Nanobody variants against a FeoA-like protein

The target is a ferrous iron transporter FeoA-like domain-containing protein from the FCB group of bacteria. The site spans strands, neighboring loops and a helical surface, mixing nonpolar patches with exposed arginines.

Target sequence: MSFSGSALPVDTPVQLPTASTNASEQEFVELRLAEVPLRQTVELVRIDLPPEQAEPLLERGVLPGCRICPVRSSPSGDPIISIDGSLLAFRKETAACLCVRLITQLRDAG

Starting binder, a 119-residue nanobody (VHH): ELQLVESGGGLVQAGGSLTVSCAASGDTSRIASMGWSRQAPGKERELVAEIDNDGNIIYADTVKGRFTISRDNAKNTLYLQMNSLKPEDTAMYYCAAWVDRGLLRVMHWGQGTQVTVSG

Structure prediction before any mutation:
Amino acid sequence: MSFSGSALPVDTPVQLPTASTNASEQEFVELRLAEVPLRQTVELVRIDLPPEQAEPLLERGVLPGCRICPVRSSPSGDPIISIDGSLLAFRKETAACLCVRLITQLRDAG
Amino acid sequence: ELQLVESGGGLVQAGGSLTVSCAASGDTSRIASMGWSRQAPGKERELVAEIDNDGNIIYADTVKGRFTISRDNAKNTLYLQMNSLKPEDTAMYYCAAWVDRGLLRVMHWGQGTQVTVSG
């Protein structure tokens, strides 16, 4: 096990001391959008694409800070994403270039 | 631009069958997949079935085994064969297409065709 497979996804969730700073209440684990489970709302952190490729996404409101929720998959497995009530389908390779973070609050270690 | 026109809706008795179709015209070269959604009065629009260019298909659980989606790529026409119809299948049926816009796909809707199942 990886811890073998620890009780929490230790590489994903945060663990902080009891007397934490303000930063300790934020999710510090980044994920690729392609890794986010369905119906899990996340926040976009950055777009790892050349500026020319990112521009169409920005124009449709896919901006750092926006909330994104994968709501289902297409028949081919591409994620279908809700952004501000609108649906977009991202190709799998595009979803792999979007870095996101979980919005849920951190669990206190104490 | 891209136009989606549904047809074939109507009134049918419970237990009956009906085929609805959706003709796509205009800028059809970027269609990546097509599907059907439905909206009953007072309810949210829900997915019924979707088929992509490789023939991969998904169905809503409520229609599996009764409905069959198919696509004639040469005619850019989508079909939904509905068998064993029930009053709860009564809804406006919307054709939808996911249109490729490079790194993402955007959904385009038709105007809908009404299916009413009397029981």
């Amino acid at each position: 096990m990886s811890f073998s497979g620890s009780a929490l996804p230790v590489d994903t969730p945060v663990q902080l001391p009891t007397a934490s700073t303000n930063a300790s209440e934020q999710e510090f684990v980044e994920l690729r959008l392609a890794e986010v489970p369905l119906r899990q709302t996340v926040e976009l952190v950055r777009i790892d694409l050349p500026p020319e490729q990112a521009e169409p996404l920005l124009e449709r409101g896919v901006l750092p800070g926006c909330r994104i929720c994968p709501v289902r998959s297409s028949p081919s497995g591409d994620p279908i994403i809700s952004i501000d009530g609108s649906l977009l389908a991202f190709r799998k390779e595009t979803a792999a270039c979007l870095c996101v973070r979980l919005i849920t609050q951190l669990r206190d270690a104490g | 631009e891209l136009q989606l026109v549904e047809s074939g809706g109507g009134l049918v008795q419970a237990g009956g069958s009906l085929t609805v179709s959706c003709a796509a015209s205009g800028d059809t070269s970027r269609i990546a997949s097509m599907g059907w959604s439905r909206q009953a009065p007072g309810k949210e629009r829900e997915l019924v079935a979707e088929i992509d260019n490789d023939g991969n298909i998904i169905y809503a659980d409520t229609v599996k085994g009764r409905f069959t989606i198919s696509r004639d790529n040469a005619k850019n026409t989508l079909y939904l064969q509905m068998n064993s119809l029930k009053p709860e299948d009564t809804a406006m049926y919307y054709c939808a297409a996911w249109v490729d816009r490079g790194l993402l796909r955007v959904m385009h809707w038709g105007q809908g065709t009404q299916v009413t199942v009397s029981g």

All structures here are computed, and the binding outcomes are predictions drawn from them, not measurements. Numbering is sequential along each chain and follows no antibody scheme. Each variant makes one mutation in the incumbent, the best binder so far.

1. Would p.Asp52Tyr in CDR2 be a gain or a loss for predicted binding? A loss. The binder's Asp52 rests against Pro75 in a target loop, and with tyrosine the complex cannot be modeled reliably. The ring may be too bulky, but there are no dependable contacts to confirm this. The starting design stays.

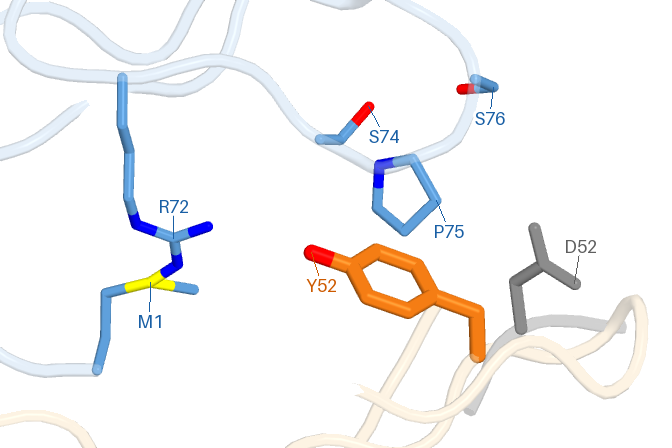
The p.Asp52Tyr mutation near target Ser74, Pro75 and Ser76, with the old side chain gray, the new one orange and target residues blue. In every panel, a dashed line is a polar contact in that particular model; the text counts only contacts that most of the models share.

2. Is the CDR3 variant p.Arg105Ser expected to gain or lose affinity? To gain it, and it becomes the incumbent. The binder's Arg105 forms a salt bridge with target Asp78 but also lies near the positive target Arg91. Serine gives up the bridge and keeps the backbone hydrogen bond to target Ala89, while binder Leu103 gains one to Arg91. Relief from repulsion and better backbone pairing plausibly outweigh the lost bridge.

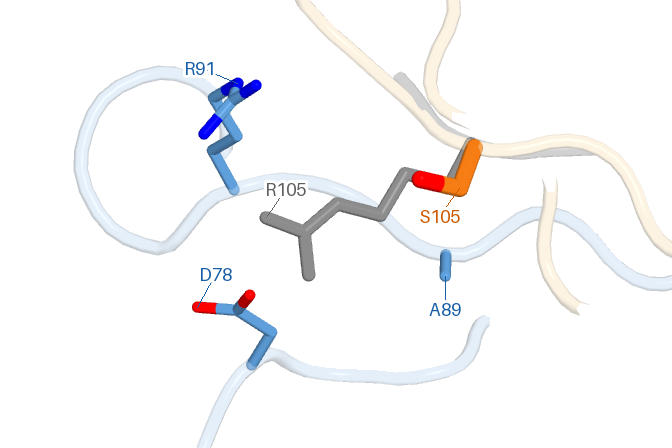
The p.Arg105Ser mutation with target Asp78, Ala89 and Arg91.

3. If p.Trp98Gln were made in CDR3, would predicted binding suffer? Yes, it would. The binder's Trp98 covers Ile80, Leu87, Leu88 and Ala89 on the target's strands. Glutamine only grazes Ile80 and Ala89, and binder Leu103 loses its backbone bond to target Arg91. A smaller, polar side chain seems a poor match for this hydrophobic patch, so tryptophan stays.

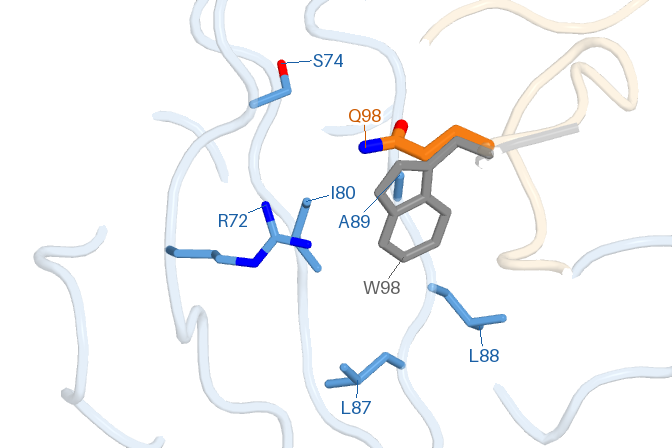
The p.Trp98Gln mutation with target Ile80, Leu87, Leu88 and Ala89.

4. Would p.Ser33Trp in CDR1 be a gain or a loss for modeled binding? A large gain, and it is carried forward. The binder's Ser33 makes no consistent contact, whereas tryptophan reaches target Ser74, Pro75, Ile80 and Ala89. Its broad ring probably fills unused space between the target's loop and strands, burying nonpolar surface.

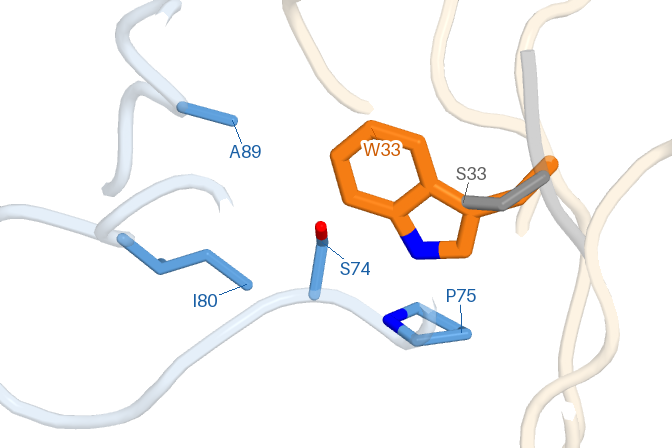
The p.Ser33Trp mutation with target Ser74, Pro75, Ile80 and Ala89.

5. Is the CDR2 variant p.Glu50Lys likely to gain or lose affinity? It is predicted to lose a great deal. The binder's Glu50 forms a salt bridge with target Arg72 and lies against target Pro75. Lysine yields no trustworthy model of the complex, presumably because reversing the charge turns attraction into repulsion.

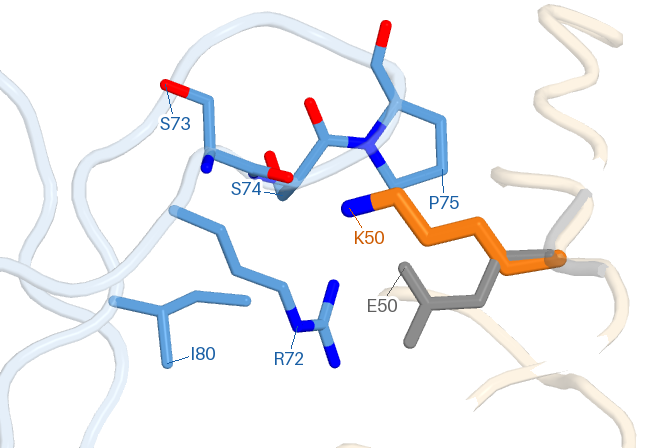
The p.Glu50Lys variant laid onto the incumbent's pose, with target Arg72, Ser74 and Pro75.

6. If p.Val106Ile were made in CDR3, would computed binding suffer? No, it would hold about steady, and the incumbent keeps valine. Both branched side chains lean on Arg60 in the target's helix. The extra carbon finds no new partner, which may be why it matters so little.

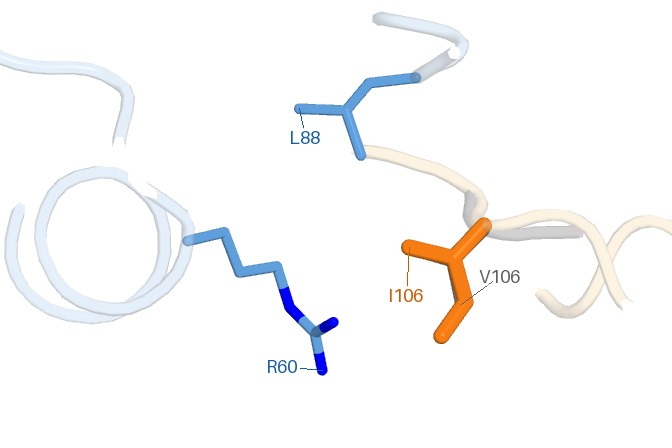
The p.Val106Ile mutation with target Arg60 and Leu88.

7. With Trp33 now in the binder, would p.Asp52Tyr be a gain or a loss? A large predicted loss. Tyrosine adds target Ser74 to the Pro75 contact that aspartate makes. However, binder Trp33 loses touch with both residues, and binder Glu50 with Pro75. The ring appears to crowd out its neighbors, and a new contact between binder Leu103 and target Gln53 does not compensate.

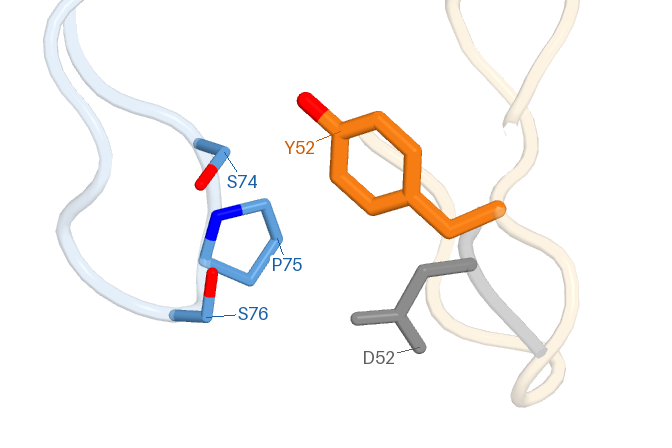
The p.Asp52Tyr mutation with target Ser74, Pro75 and Ser76.

8. Is the CDR3 variant p.Leu104Phe expected to gain or lose affinity? To gain it, making this the incumbent. Leucine touches target Leu57, Arg60 and Phe90, and phenylalanine extends that reach to Pro56 and Leu88. Binder Leu103 also meets Pro56, although binder Val106 leaves Arg60. The aromatic ring likely fills the mostly nonpolar space between helix and strand more completely.

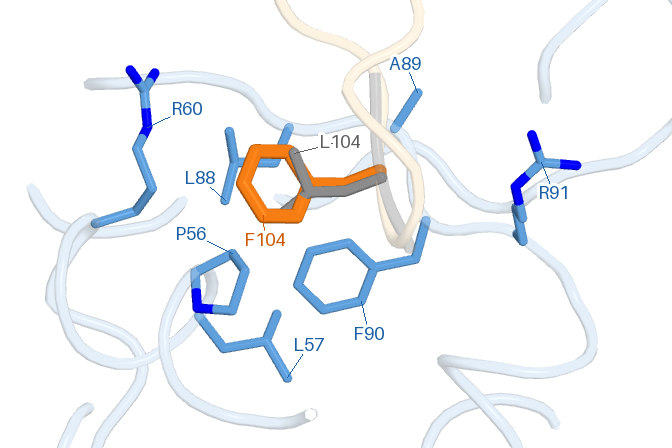
The p.Leu104Phe mutation with target Pro56, Leu57, Arg60, Leu88 and Phe90.

9. If p.Ser105Pro were made in CDR3, would predicted binding suffer? Yes, severely. The binder's Ser105 pairs its backbone with that of target Ala89. Proline still touches Ala89, but the hydrogen bond disappears, as fits a residue with no amide hydrogen. Binder Asp100 also loses its salt bridge to target Arg91, and binder Trp98 its contact with target Leu87, suggesting that the loop shifts.

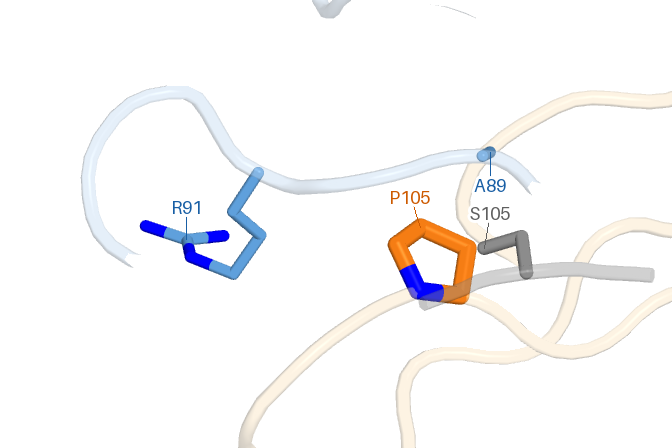
The p.Ser105Pro mutation with target Ala89 and Arg91.

10. Would p.Ile51Leu in CDR2 be a gain or a loss for modeled binding? Neither one, so isoleucine stays. Both residues merely brush target Pro75, and exchanging similar side chains so marginal to the interface apparently changes little.

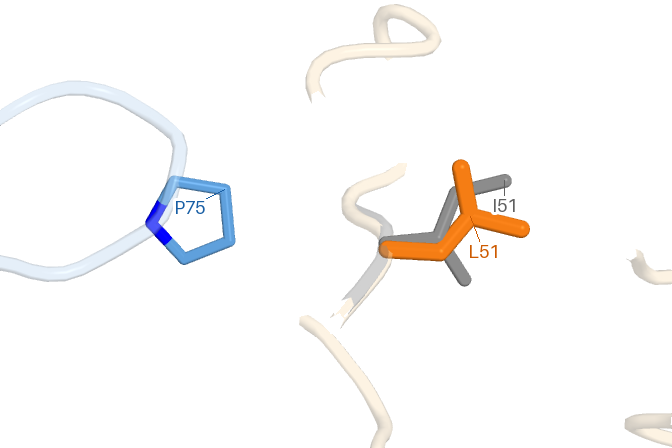
The p.Ile51Leu mutation with target Pro75.

11. Is the CDR3 variant p.Ser105Phe likely to gain or lose affinity? Likely neither; predicted affinity holds, and serine stays. Phenylalanine preserves the backbone bond to target Ala89 and lies against target Asp78, Ala89, Phe90 and Arg91. Binder Asp52 gains a hydrogen bond to target Ser76, and binder Val106 returns to target Arg60. The contacts do not explain why these additions bring no benefit, but the position evidently tolerates bulk.

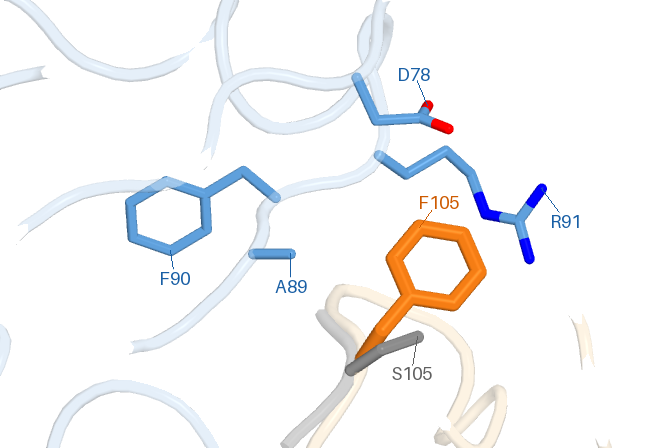
The p.Ser105Phe mutation with target Asp78, Ala89, Phe90 and Arg91.

12. If p.Asn56Ile were made in CDR2, would computed binding suffer? No, it would stay much the same, and the incumbent is unchanged. Asparagine and isoleucine both sit against target Pro75, so this contact seems to accept a polar or a nonpolar side chain.

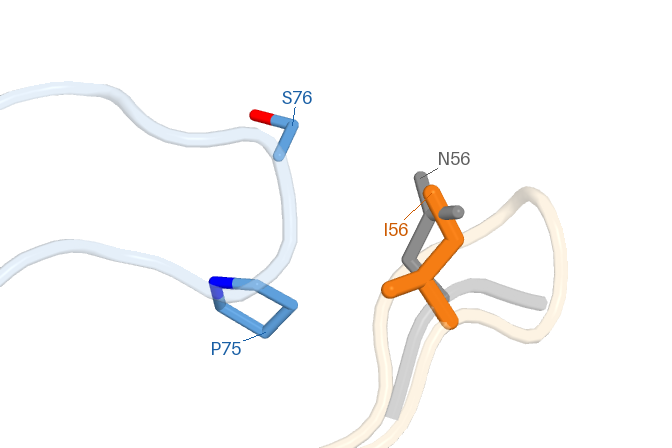
The p.Asn56Ile mutation with target Pro75 and Ser76.

13. Would p.Asp52Arg in CDR2 be a gain or a loss for predicted binding? A large loss. Arginine keeps the contact with target Pro75 and adds a hydrogen bond to target Ser76, yet binder Asn56 leaves Pro75 and binder Leu103 leaves target Pro56. Like tyrosine, arginine adds bulk and removes a negative charge, and either change could be responsible.

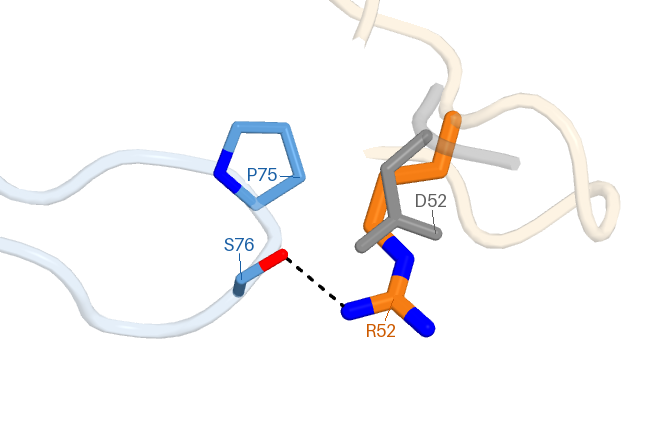
The p.Asp52Arg mutation with target Pro75 and Ser76.

14. Is the CDR3 variant p.Phe104Ala expected to gain or lose affinity? To lose it. Alanine reaches only target Phe90, giving up the ring's contacts with target Pro56, Leu57, Arg60 and Leu88. Binder Leu103 also slips off Pro56. A methyl group probably leaves this hydrophobic space underfilled.

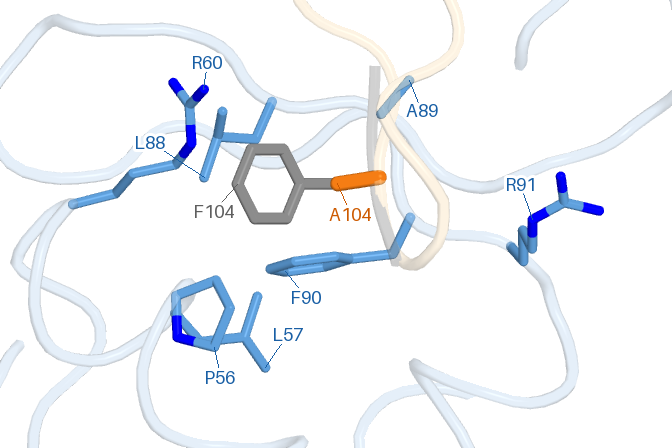
The p.Phe104Ala mutation with target Pro56, Leu57, Arg60, Leu88 and Phe90.

15. If p.Glu50Gly were made in CDR2, would modeled binding suffer? Yes, greatly. Glycine loses the salt bridge to target Arg72 and scarcely reaches target Pro75, while binder Trp33 parts from target Ala89. New contacts from binder Ile58 to target Ser74 and binder Val106 to target Arg60 do not make up for this. Removing the acidic side chain seems costly even without a charge reversal.

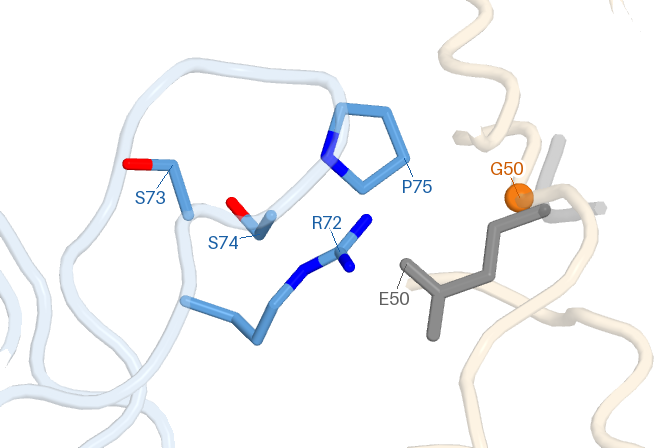
The p.Glu50Gly mutation with target Arg72, Ser74 and Pro75.

16. Would p.Glu50Leu in CDR2 be a gain or a loss for computed binding? A large loss. The variant has no reliable placement on the target, so its contacts are unknown. Leucine is close to glutamate in size but cannot form a salt bridge with target Arg72, which points to negative charge as the position's main requirement.

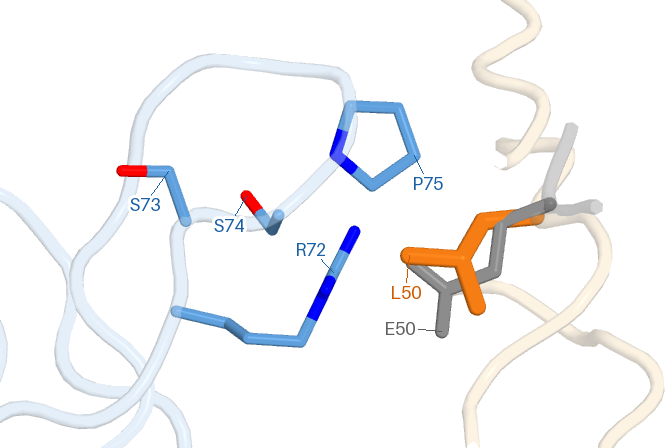
The p.Glu50Leu mutation with target Arg72, Ser73, Ser74 and Pro75.

17. Is the CDR3 variant p.Phe104Arg likely to gain or lose affinity? It is predicted to lose heavily. The binder's Phe104 nestles among target Pro56, Leu57, Leu88 and Phe90, beside target Arg60. With arginine, the binding arrangement is uncertain. A positive charge would presumably be hard to bury there, especially next to another arginine.

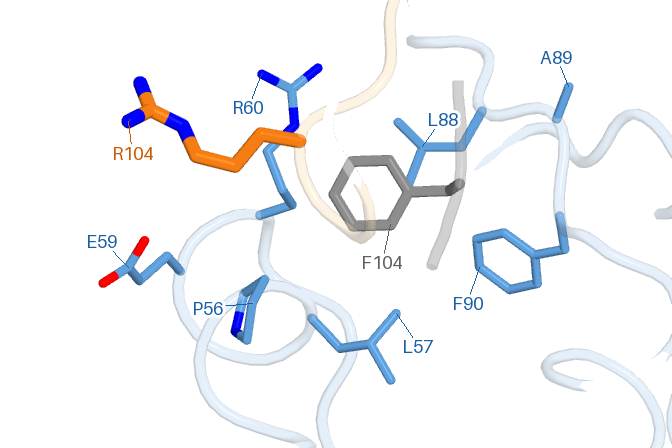
The p.Phe104Arg variant laid onto the incumbent's pose, with target Pro56, Leu57, Arg60, Leu88 and Phe90.

18. If p.Ile58Leu were made in CDR2, would predicted binding suffer? No, it would hold roughly steady, and isoleucine stays. Either side chain offers a nonpolar surface to target Pro75. Binder Leu103 loses its contact with target Pro56 at no evident cost.

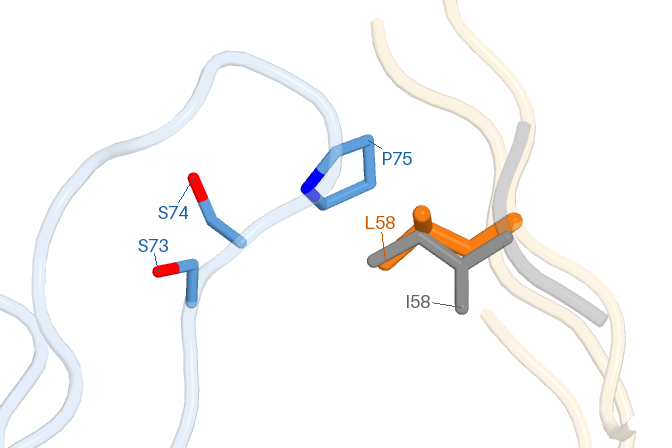
The p.Ile58Leu mutation with target Ser73, Ser74 and Pro75.

The best design overall carries p.Ser33Trp, p.Leu104Phe and p.Arg105Ser. It ranks far above the start in predicted binding, and its interface is modeled with confidence.

Final sequence: ELQLVESGGGLVQAGGSLTVSCAASGDTSRIAWMGWSRQAPGKERELVAEIDNDGNIIYADTVKGRFTISRDNAKNTLYLQMNSLKPEDTAMYYCAAWVDRGLFSVMHWGQGTQVTVSG

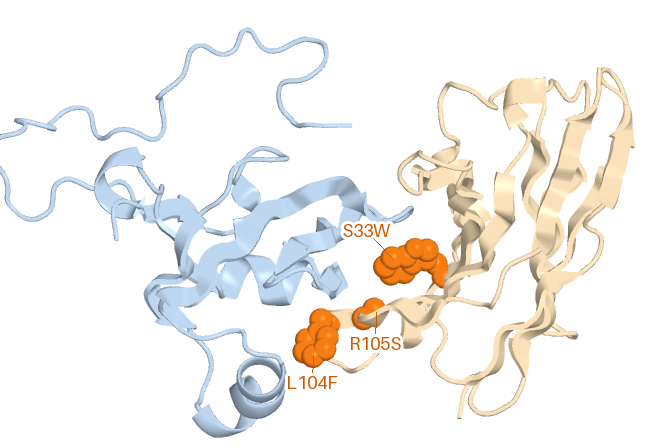
The whole final complex, with the target pale blue, the binder pale orange and the side chains that differ from the start as orange spheres.

Against this target, the predictions favor a binder with large aromatic side chains on the nonpolar patches: Trp33 between loop and strands, Trp98 across the strands, and Phe104 between helix and strand. They favor glutamate at binder position 50, facing target Arg72, and aspartate over bulkier residues at 52. Binder position 105 does best with an uncharged residue that preserves the backbone bond to target Ala89. Binder positions 51, 56, 58 and 106 tolerate the substitutions tried without benefiting from them. The changes to avoid in the binder are loss of the acid at 50, tyrosine or arginine at 52, a smaller polar residue at 98, a tiny or positive one at 104, and proline or arginine at 105.